# Designing a minibinder for an Eikenella DUF551 protein

The target is a DUF551 domain-containing protein from Eikenella.

Target sequence: MTPERIEQERESFEAWISNPAPPVPIDPCQKQKDGRYAYDHIEFAWRAWQARATQSEWISVEDRPPEKEGYYLTCAIGCAVRNCQFDGTYFSYQQYDEEEWEFVEVIWFPDYWLSIPLPPTTNPAA

Starting binder: NGRIYIDEESKNRIISLMKEVLAAEEVSPELERKMRKLDMILREIRATIEKLIARGLSSPSIQRALSELEELMEMLEVVLAVMEERQRRRRNQ

A model of the two together, with the target as the first chain:
């Protein structure tokens, strides 16, 4: 990926990892001096995100929705990437409502979806 | 859980697309398919919400979501009727 595309992907990733916000006041996007994310699990997720972005093309919901219920990365033109549940018919995400002290389901109509990438692995034959 | 909302940005974008269809004399086959698939999806979501209400899991947010969904479905009914009439006129030419 070009540097410009990497930063576009970083913006999308940071929006995704920050929603829903963690229940404690931490910044999941905090970075070390060398530019790596401060939390190891976030840095690992970022590396997986980039690997998926270089190999995968977003699938149009109009062309074909996911075949299975599950969780998918979703987006719409002009909107951030969201991690959503698909129930076989529609997509939704959870949002924490601090006033009600509970998570609520928010129905969303994305244009594109992508399977959440698996972590990179080494060749098991080694 | 009986708390469901419709994303406001998605709702507004759907309304904008429907207005585009109504304003245009012709629409792309892609947009036409999108409107028909949207009708199917909205009907399934309504069925899901109605099941929650029937099980007594009603709340102000569910009632609002159902109301907003029905507004979208009413607008889409008009859009689908206009699209069908345009197709009918083409066949008769």
């Amino acid at each position: 990926m070009t540097p410009e595309r990497i930063e576009q992907e970083r913006e999308s990733f940071e929006a995704w990892i920050s929603n829903p916000a963690p229940p404690v006041p931490i910044d999941p996007c905090q970075k070390q001096k060398d530019g790596r994310y401060a939390y190891d699990h976030i840095e690992f997720a970022w590396r997986a995100w980039q690997a998926r972005a270089t190999q995968s093309e977003w699938i149009s919901v109009e062309d074909r929705p996911p075949e299975k219920e599950g969780y998918y990365l979703t987006c719409a033109i002009g909107c951030a990437v969201r991690n959503c549940q698909f129930d076989g018919t529609y997509f939704s995400y959870q949002q924490y409502d601090e006033e009600e002290w509970e998570f609520v389901e928010v129905i969303w109509f994305p244009d594109y979806w992508l399977s959440i990438p698996l972590p990179p692995t080494t060749n098991p034959a080694a | 859980n009986g708390r469901i909302y419709i994303d406001e940005e998605s709702k507004n974008r759907i309304i904008s697309l429907m207005k585009e269809v109504l304003a245009a004399e012709e629409v792309s086959p892609e947009l036409e398919r999108k409107m028909r698939k949207l009708d199917m999806i909205l009907r399934e979501i309504r069925a899901t919400i109605e099941k929650l209400i029937a099980r007594g899991l009603s709340s102000p947010s569910i009632q609002r979501a159902l109301s907003e969904l029905e507004e979208l479905m009413e607008m889409l009914e008009v859009v689908l009727a206009v699209m069908e009439e345009r197709q009918r006129r083409r066949r008769n030419q």

All structures and effects on binding here are computed estimates, not measurements.

## 1. Mutant I4K

Q: Ile4, on the binder's strand, packs against target Ile107. Is predicted binding increased, decreased or unchanged by I4K?

A: Greatly decreased. The mutant has no reliable placement, probably because charged lysine makes a poor partner for hydrophobic Ile107.

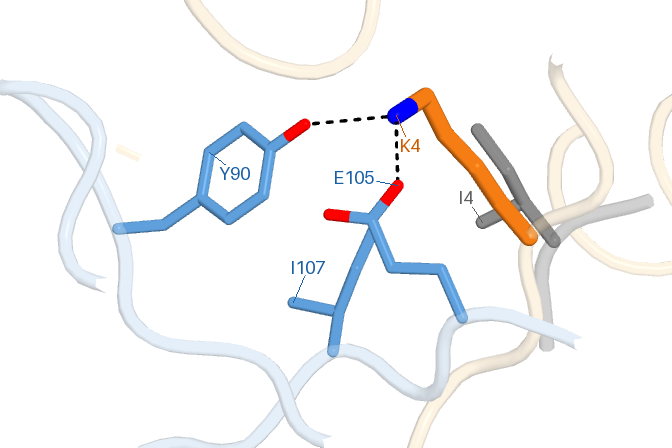
I4K near target Glu105 and Ile107, with the old side chain gray, the new one orange and target residues blue. Throughout, dashed lines are the polar contacts of just the one model drawn; a bond that most other predictions lack is treated as absent in the text.

## 2. Mutant Y5F

Q: Binder Tyr5 rests on target Val104 and Val106 and pairs its backbone with Glu105 and Ile107. Can Y5F out-bind the starting design?

A: No, a tie is predicted. Phe5 loses Val106 but keeps Val104 and the backbone hydrogen bonds, so the hydroxyl seems dispensable.

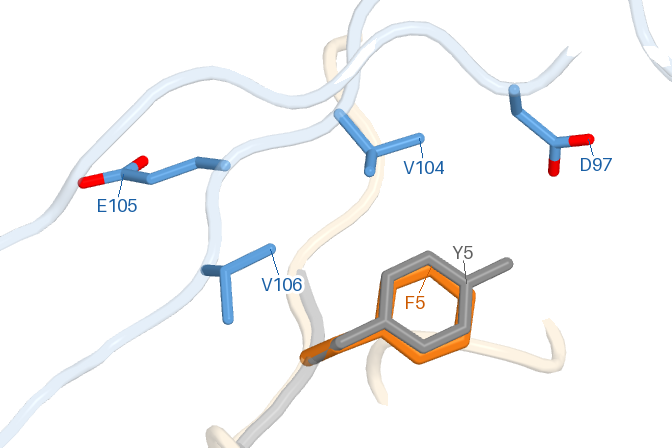
Y5F beside target Val104 and Val106.

## 3. Mutant R13N, R33A

Q: In the binder's first helix, Arg13 bonds to target Phe109's backbone and Asp111; in its second, Arg33 pairs with target Glu62. Will R13N with R33A engage the target more strongly?

A: No, less strongly, by prediction. The pose becomes uncertain. Neither replacement can form a salt bridge, and either could be responsible.

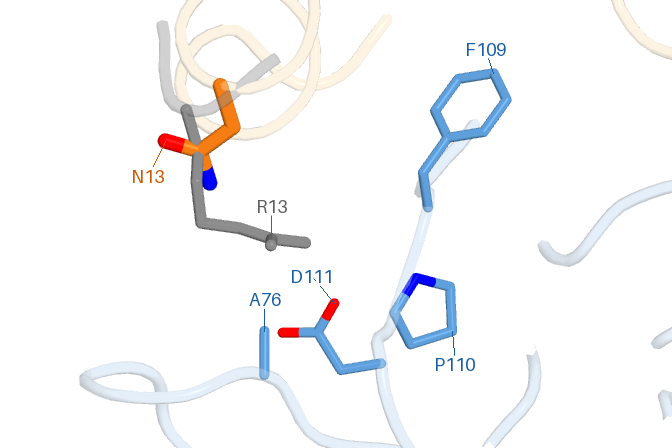
R13N near target Phe109 and Asp111.

## 4. Mutant Y5N, R13L

Q: Binder Tyr5 covers target Val104 and Val106, while Arg13 holds target Phe109 and Asp111. Is binding better after Y5N with R13L?

A: No, it is computed to be worse, with no dependable pose. Asparagine offers the valines little nonpolar surface and leucine cannot replace arginine's polar bonds, so both may hurt.

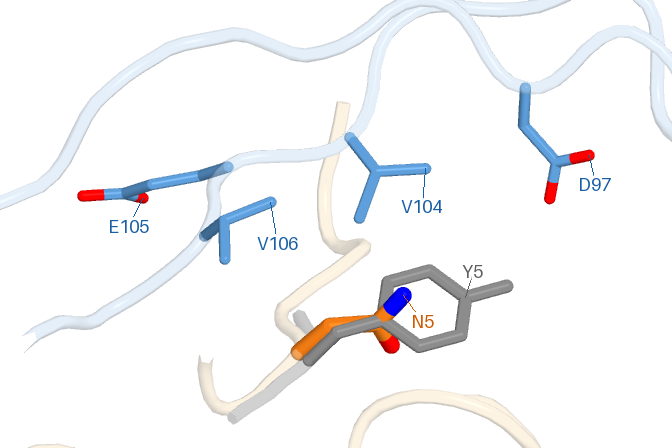
Y5N beside target Val104 and Val106.

## 5. Mutant L38I

Q: Leu38, in the binder's second helix, leans on target Phe109. Would L38I outcompete the starting design?

A: No, it would plausibly lose, and its modelled position is doubtful. Isoleucine branches closer to the backbone, which may disturb the helix or its fit against the ring.

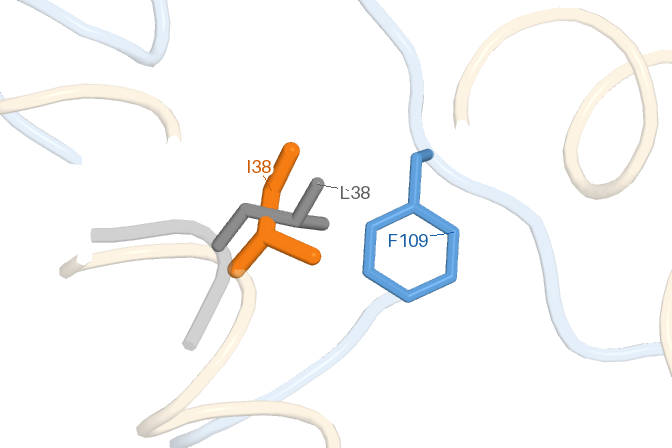
L38I next to target Phe109.

## 6. Mutant I41L, T48V

Q: Along the binder's second helix, Ile41 contacts target Phe109 and Thr48 grazes target Tyr90. If we make I41L and T48V, do we lose affinity?

A: No, a gain is predicted. Leu41 reaches Thr89 as well as Phe109, Val48 settles against Tyr90, and binder Lys34 adds a backbone hydrogen bond with Glu62. Fuller nonpolar packing probably helps, though the swaps share the credit. Both carry forward in the best design so far.

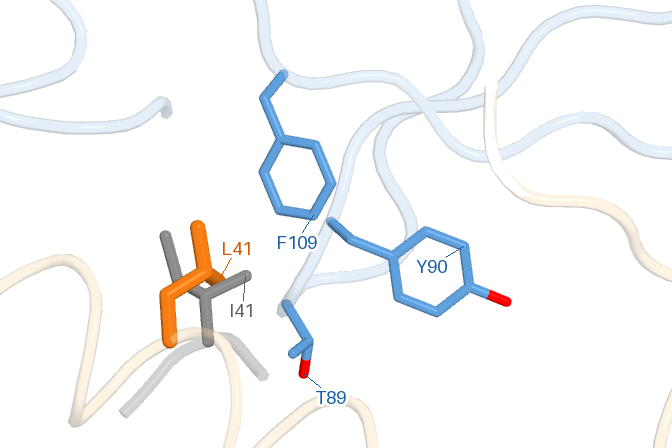
I41L with target Thr89, Tyr90 and Phe109.

## 7. Mutant I4N, E44K

Q: Binder Ile4 sits against target Ile107, and Glu44 just brushes target Thr89. Is predicted binding increased, decreased or unchanged by I4N with E44K?

A: Sharply decreased, with no trustworthy pose. As with I4K, position 4 turns polar, making it the likelier cause, although the charge reversal may contribute.

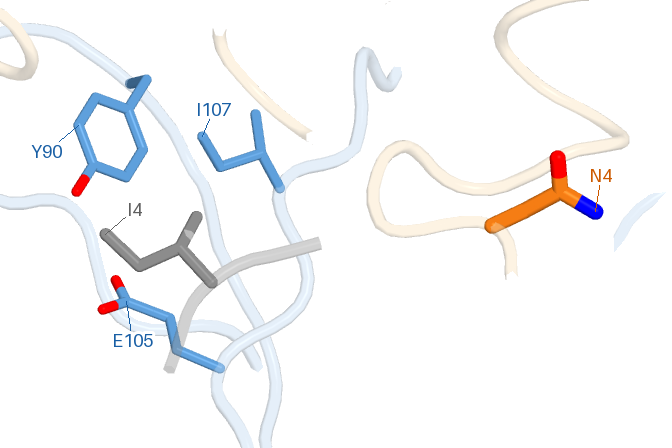
I4N, overlaid on the earlier design's pose, near target Ile107.

## 8. Mutant R3L, D7S

Q: Two loop residues flank the binder's strand: Arg3 pairs with target Asp97 and Glu102, while Asp7 bonds to target Arg82 and Tyr93. Can R3L with D7S out-bind the best design so far?

A: No, it is predicted to fall far short. No convincing complex emerges, perhaps because both ends of the strand lose their salt bridges.

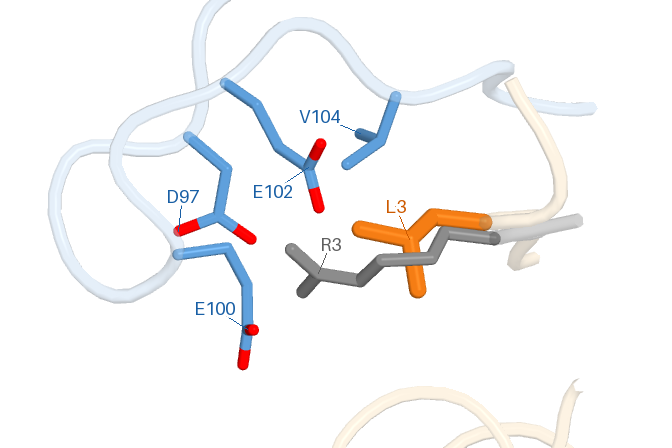
R3L among target Asp97, Glu100, Glu102 and Val104.

## 9. Mutant R3M, E30W

Q: Besides its salt bridges, binder Arg3 packs on target Glu100 and Val104. Binder Glu30 lies near the like-charged target Glu62. Will R3M with E30W engage the target more strongly?

A: No, about as strongly in the model. Met3 keeps the packing and the backbone bond to Glu105, Trp30 skims Glu62, and binder Tyr5 gains a hydrogen bond to Asp97. The charge at position 3 looks dispensable, unless these other changes compensate.

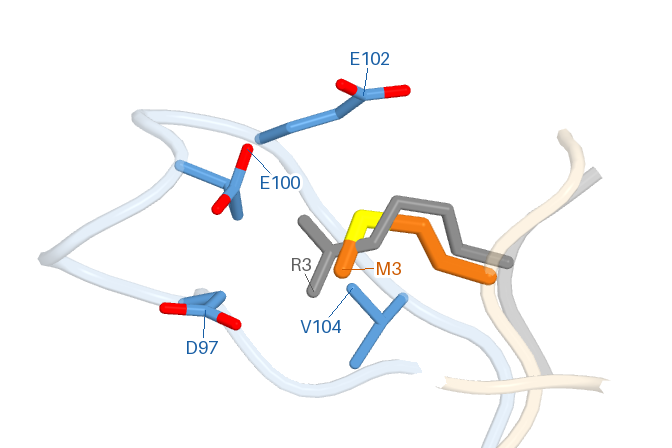
R3M near target Glu100 and Val104.

## 10. Mutant R3D, D7E

Q: Binder Arg3 faces target Asp97 and Glu102, and Asp7 meets target Arg82, Tyr93 and Trp108. Is binding better after R3D with D7E?

A: No, it is predicted to be much worse, and the placement is unreliable. Asp3 probably repels the target's acids, while the longer Glu7 may overshoot its partners.

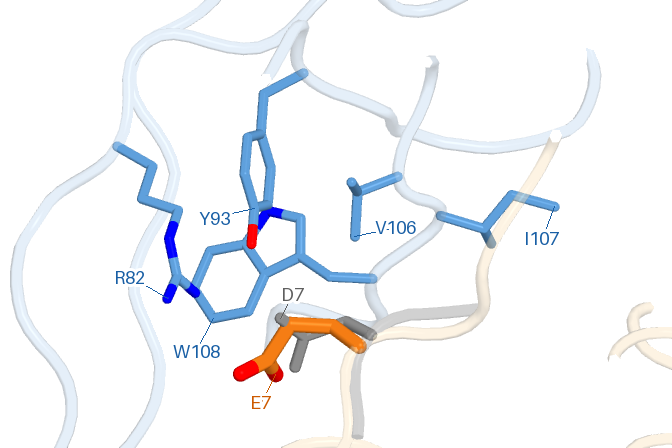
D7E beside target Arg82, Tyr93 and Trp108.

## 11. Mutant R3K

Q: Binder Arg3 forms salt bridges with target Asp97 and Glu102. Would R3K outcompete the best design so far?

A: Plausibly not; they look evenly matched in the prediction. Lys3 pairs with Glu100 and Glu102 and still touches Val104, so this acidic patch seems to accept either long, positive side chain.

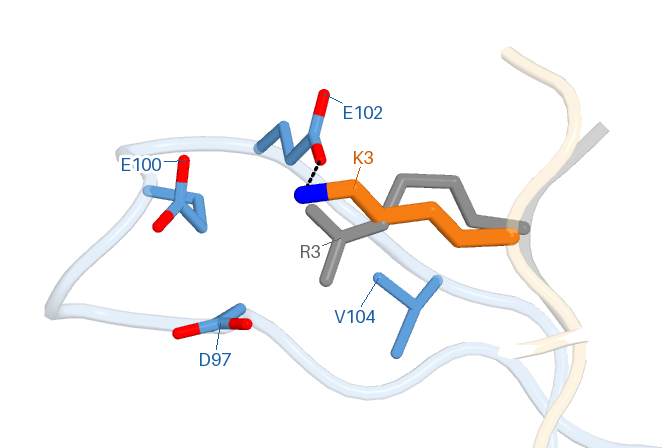
R3K among target Asp97, Glu100 and Glu102.

## 12. Mutant K37F

Q: Lys37, in the binder's second helix, donates a hydrogen bond to target Glu62's backbone. If we make K37F, do we lose affinity?

A: No, computed affinity rises. Phe37 lies against target Val61 and Glu62, although binder Ser10, Lys34 and Leu41 shed some packing. A broad ring apparently suits this loop better than the lysine's hydrogen bond. K37F joins the best design so far.

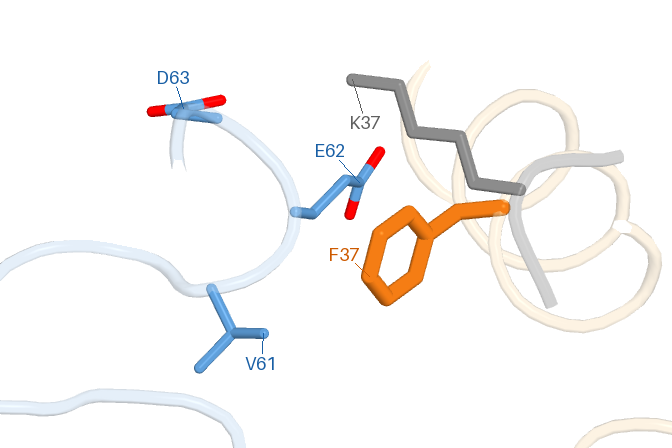
K37F against target Val61 and Glu62.

## 13. Mutant R33F, K34Y

Q: Binder Arg33 now only grazes target Glu62, while Lys34 has a backbone hydrogen bond with it and a salt bridge to target Asp111. Is predicted binding increased, decreased or unchanged by R33F with K34Y?

A: Greatly decreased. Both rings pack on Glu62, but Lys34's polar bonds vanish and binder Val48 leaves Thr89. Removing positive charge near these acids may hurt, though the contacts do not fully explain so large a drop.

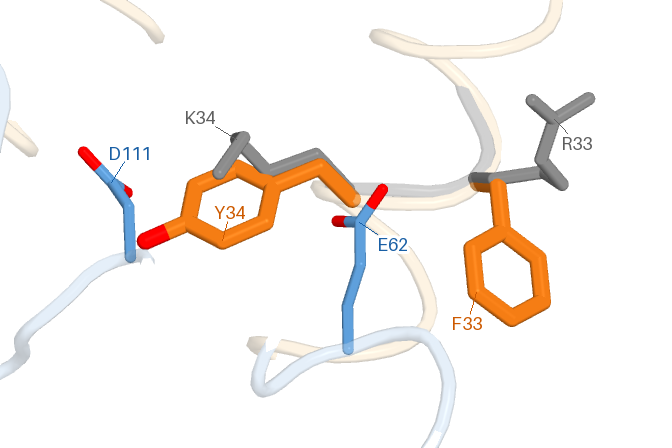
R33F and K34Y near target Glu62 and Asp111.

## 14. Mutant R3H, S10E

Q: Binder Arg3 reaches the acids around target Glu102, and Ser10, in the first helix, touches target Phe109 and hydrogen-bonds to its backbone. Can R3H with S10E out-bind the best design so far?

A: No, it falls well short in the prediction and finds no credible pose. Glutamate may crowd the serine's niche, but histidine's shorter reach could also matter.

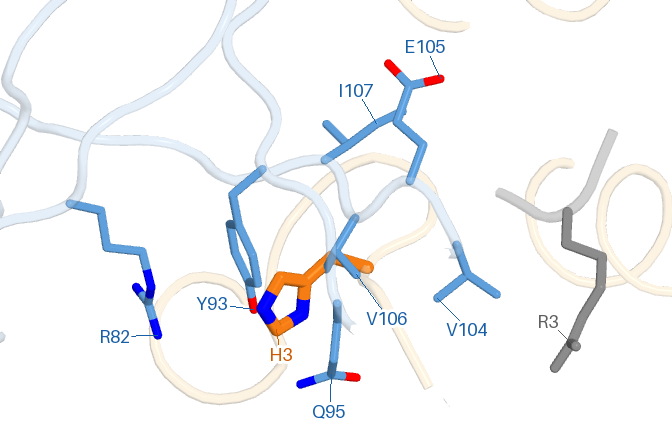
R3H, overlaid on the earlier design's pose, with target Val104 and Glu105.

## 15. Mutant R3K

Q: With Phe37 in place, binder Arg3 still pairs with target Asp97 and Glu102. Will R3K now engage the target more strongly?

A: No, about the same strength is expected. Lys3 again pairs with Glu100 and Glu102, apparently an even trade, and Arg3 stays.

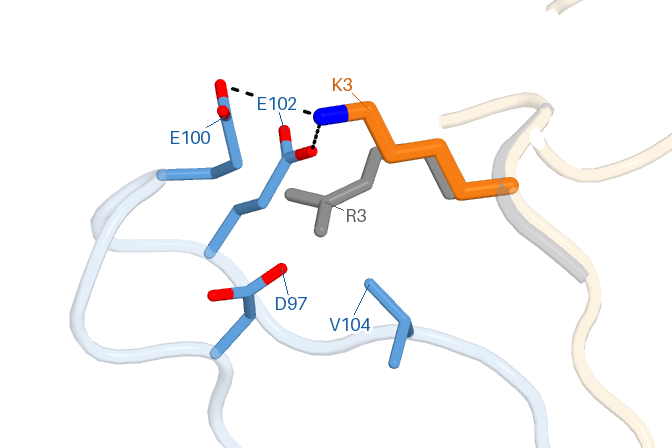
R3K beside target Glu100, Glu102 and Val104.

## 16. Mutant R33M, F37K

Q: Binder Arg33 makes glancing contact with target Glu62, and Phe37 covers target Val61 and Glu62. Is binding better after R33M with F37K?

A: No, modelled binding is worse. Met33 has no lasting target contact, Lys37 regains its bond to Glu62's backbone, and binder Lys34 loses Asp111. The result fits the earlier benefit of Phe37, although R33M may add to the loss.

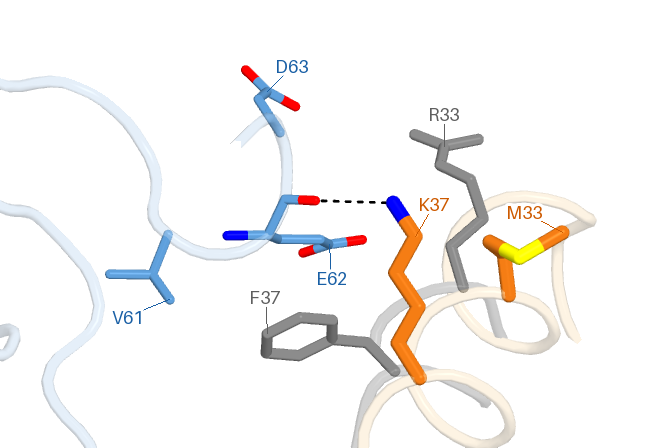
F37K and R33M near target Val61 and Glu62.

## 17. Mutant Y5R, L42Y

Q: Binder Tyr5 rests on target Val104, and Leu42 on target Phe109. Would Y5R with L42Y outcompete the best design so far?

A: Plausibly not; the prediction has them level. Arg5 keeps the strand pairing, lies across Val104 and Val106, and bonds to Gln95 and Asp97. Tyr42 touches Phe109, but binder Ile14, Leu41 and Ile45 lose that ring while Ile6 gains it. Gains and losses may cancel.

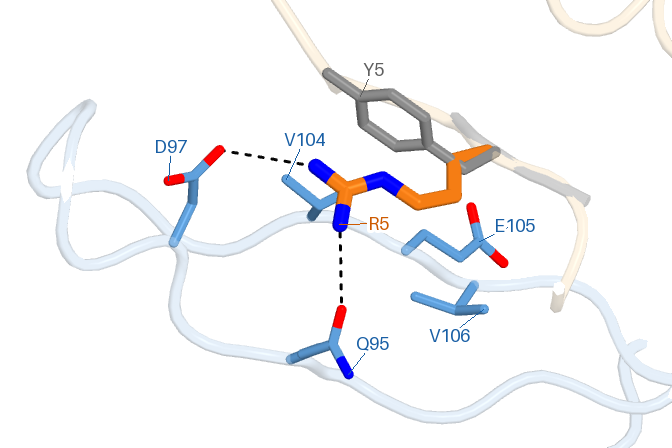
Y5R with target Gln95, Asp97, Val104 and Val106.

## 18. Mutant I6V, E44N

Q: Ile6, on the binder's strand, skims target Val106, Ile107 and Phe109, while Glu44 brushes target Thr89. If we make I6V and E44N, do we lose affinity?

A: No, predicted affinity holds. Both replacements touch the same residues just as lightly, which probably explains the lack of change.

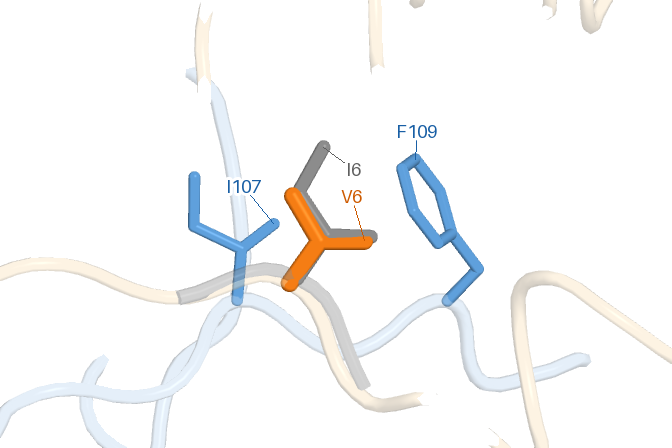
I6V near target Ile107 and Phe109.

## 19. Mutant L42V, E44L

Q: In the binder's second helix, Leu42 contacts target Phe109 and Glu44 scarcely reaches target Thr89. Is predicted binding increased, decreased or unchanged by L42V with E44L?

A: Increased, and both swaps are kept. Val42 withdraws from the target, while Leu44 packs against Thr89 and Phe109. Binder Glu9 gains a salt bridge to Arg82, Lys34 loses its bridge to Asp111, and Phe37 trades Val61 for a backbone bond with Glu62. The helix may be resettling around a new hydrophobic contact, but neither swap is tested alone.

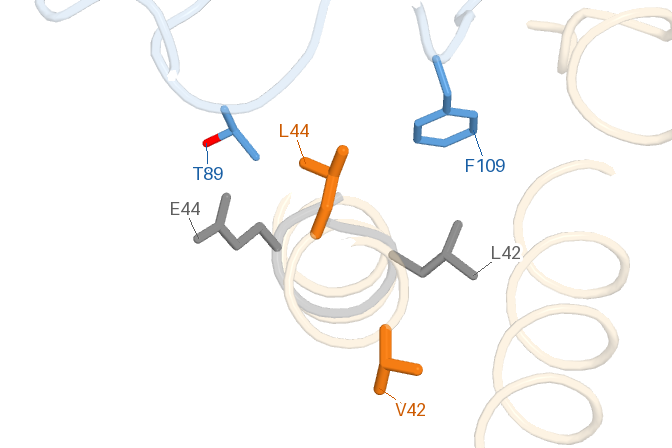
E44L and L42V by target Thr89 and Phe109, with the old binder overlaid on the new pose.

## What this target wants

The best design overall carries K37F, I41L, L42V, E44L and T48V. It has a confidently modelled interface and is predicted to bind far better than the start.

Final binder: NGRIYIDEESKNRIISLMKEVLAAEEVSPELERKMRFLDMLVRLIRAVIEKLIARGLSSPSIQRALSELEELMEMLEVVLAVMEERQRRRRNQ

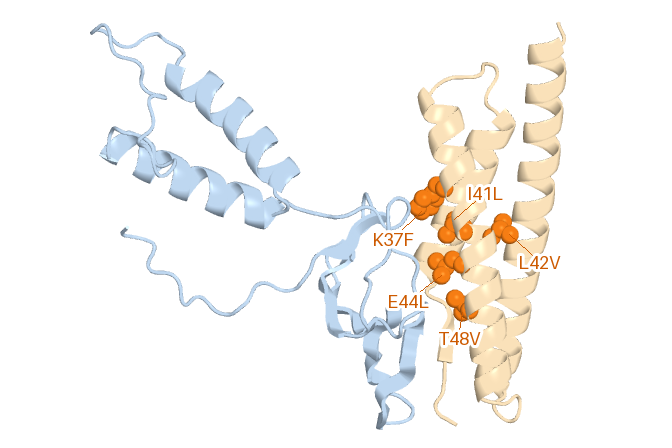
The final complex, with the target pale blue, the binder pale orange and side chains that differ from the start as orange spheres.

The predictions favor a binder strand that pairs with target Glu105 and Ile107, with hydrophobic Ile4 against Ile107. Position 3 accepts long side chains (arginine, lysine or methionine), and position 5 accepts a ring or arginine over target Val104. Binder Asp7, Ser10 and Arg13 look worth keeping for their bonds to target Arg82, Phe109 and Asp111, though each is changed only alongside another residue.

The predicted gains all come from the binder's second helix: Phe37 at the target's Glu62 loop, and a nonpolar face including Leu44, Ile45 and Val48 over target Thr89, Tyr90 and Phe109. In the final model, binder Arg36, Lys51 and Arg55 border this face with salt bridges to target Glu62, Asp87 and Glu105.

The predictions argue against polar residues at binder position 4, isoleucine at 38 and rings at both 33 and 34. Less certainly, they disfavor an acid at position 3 or 10.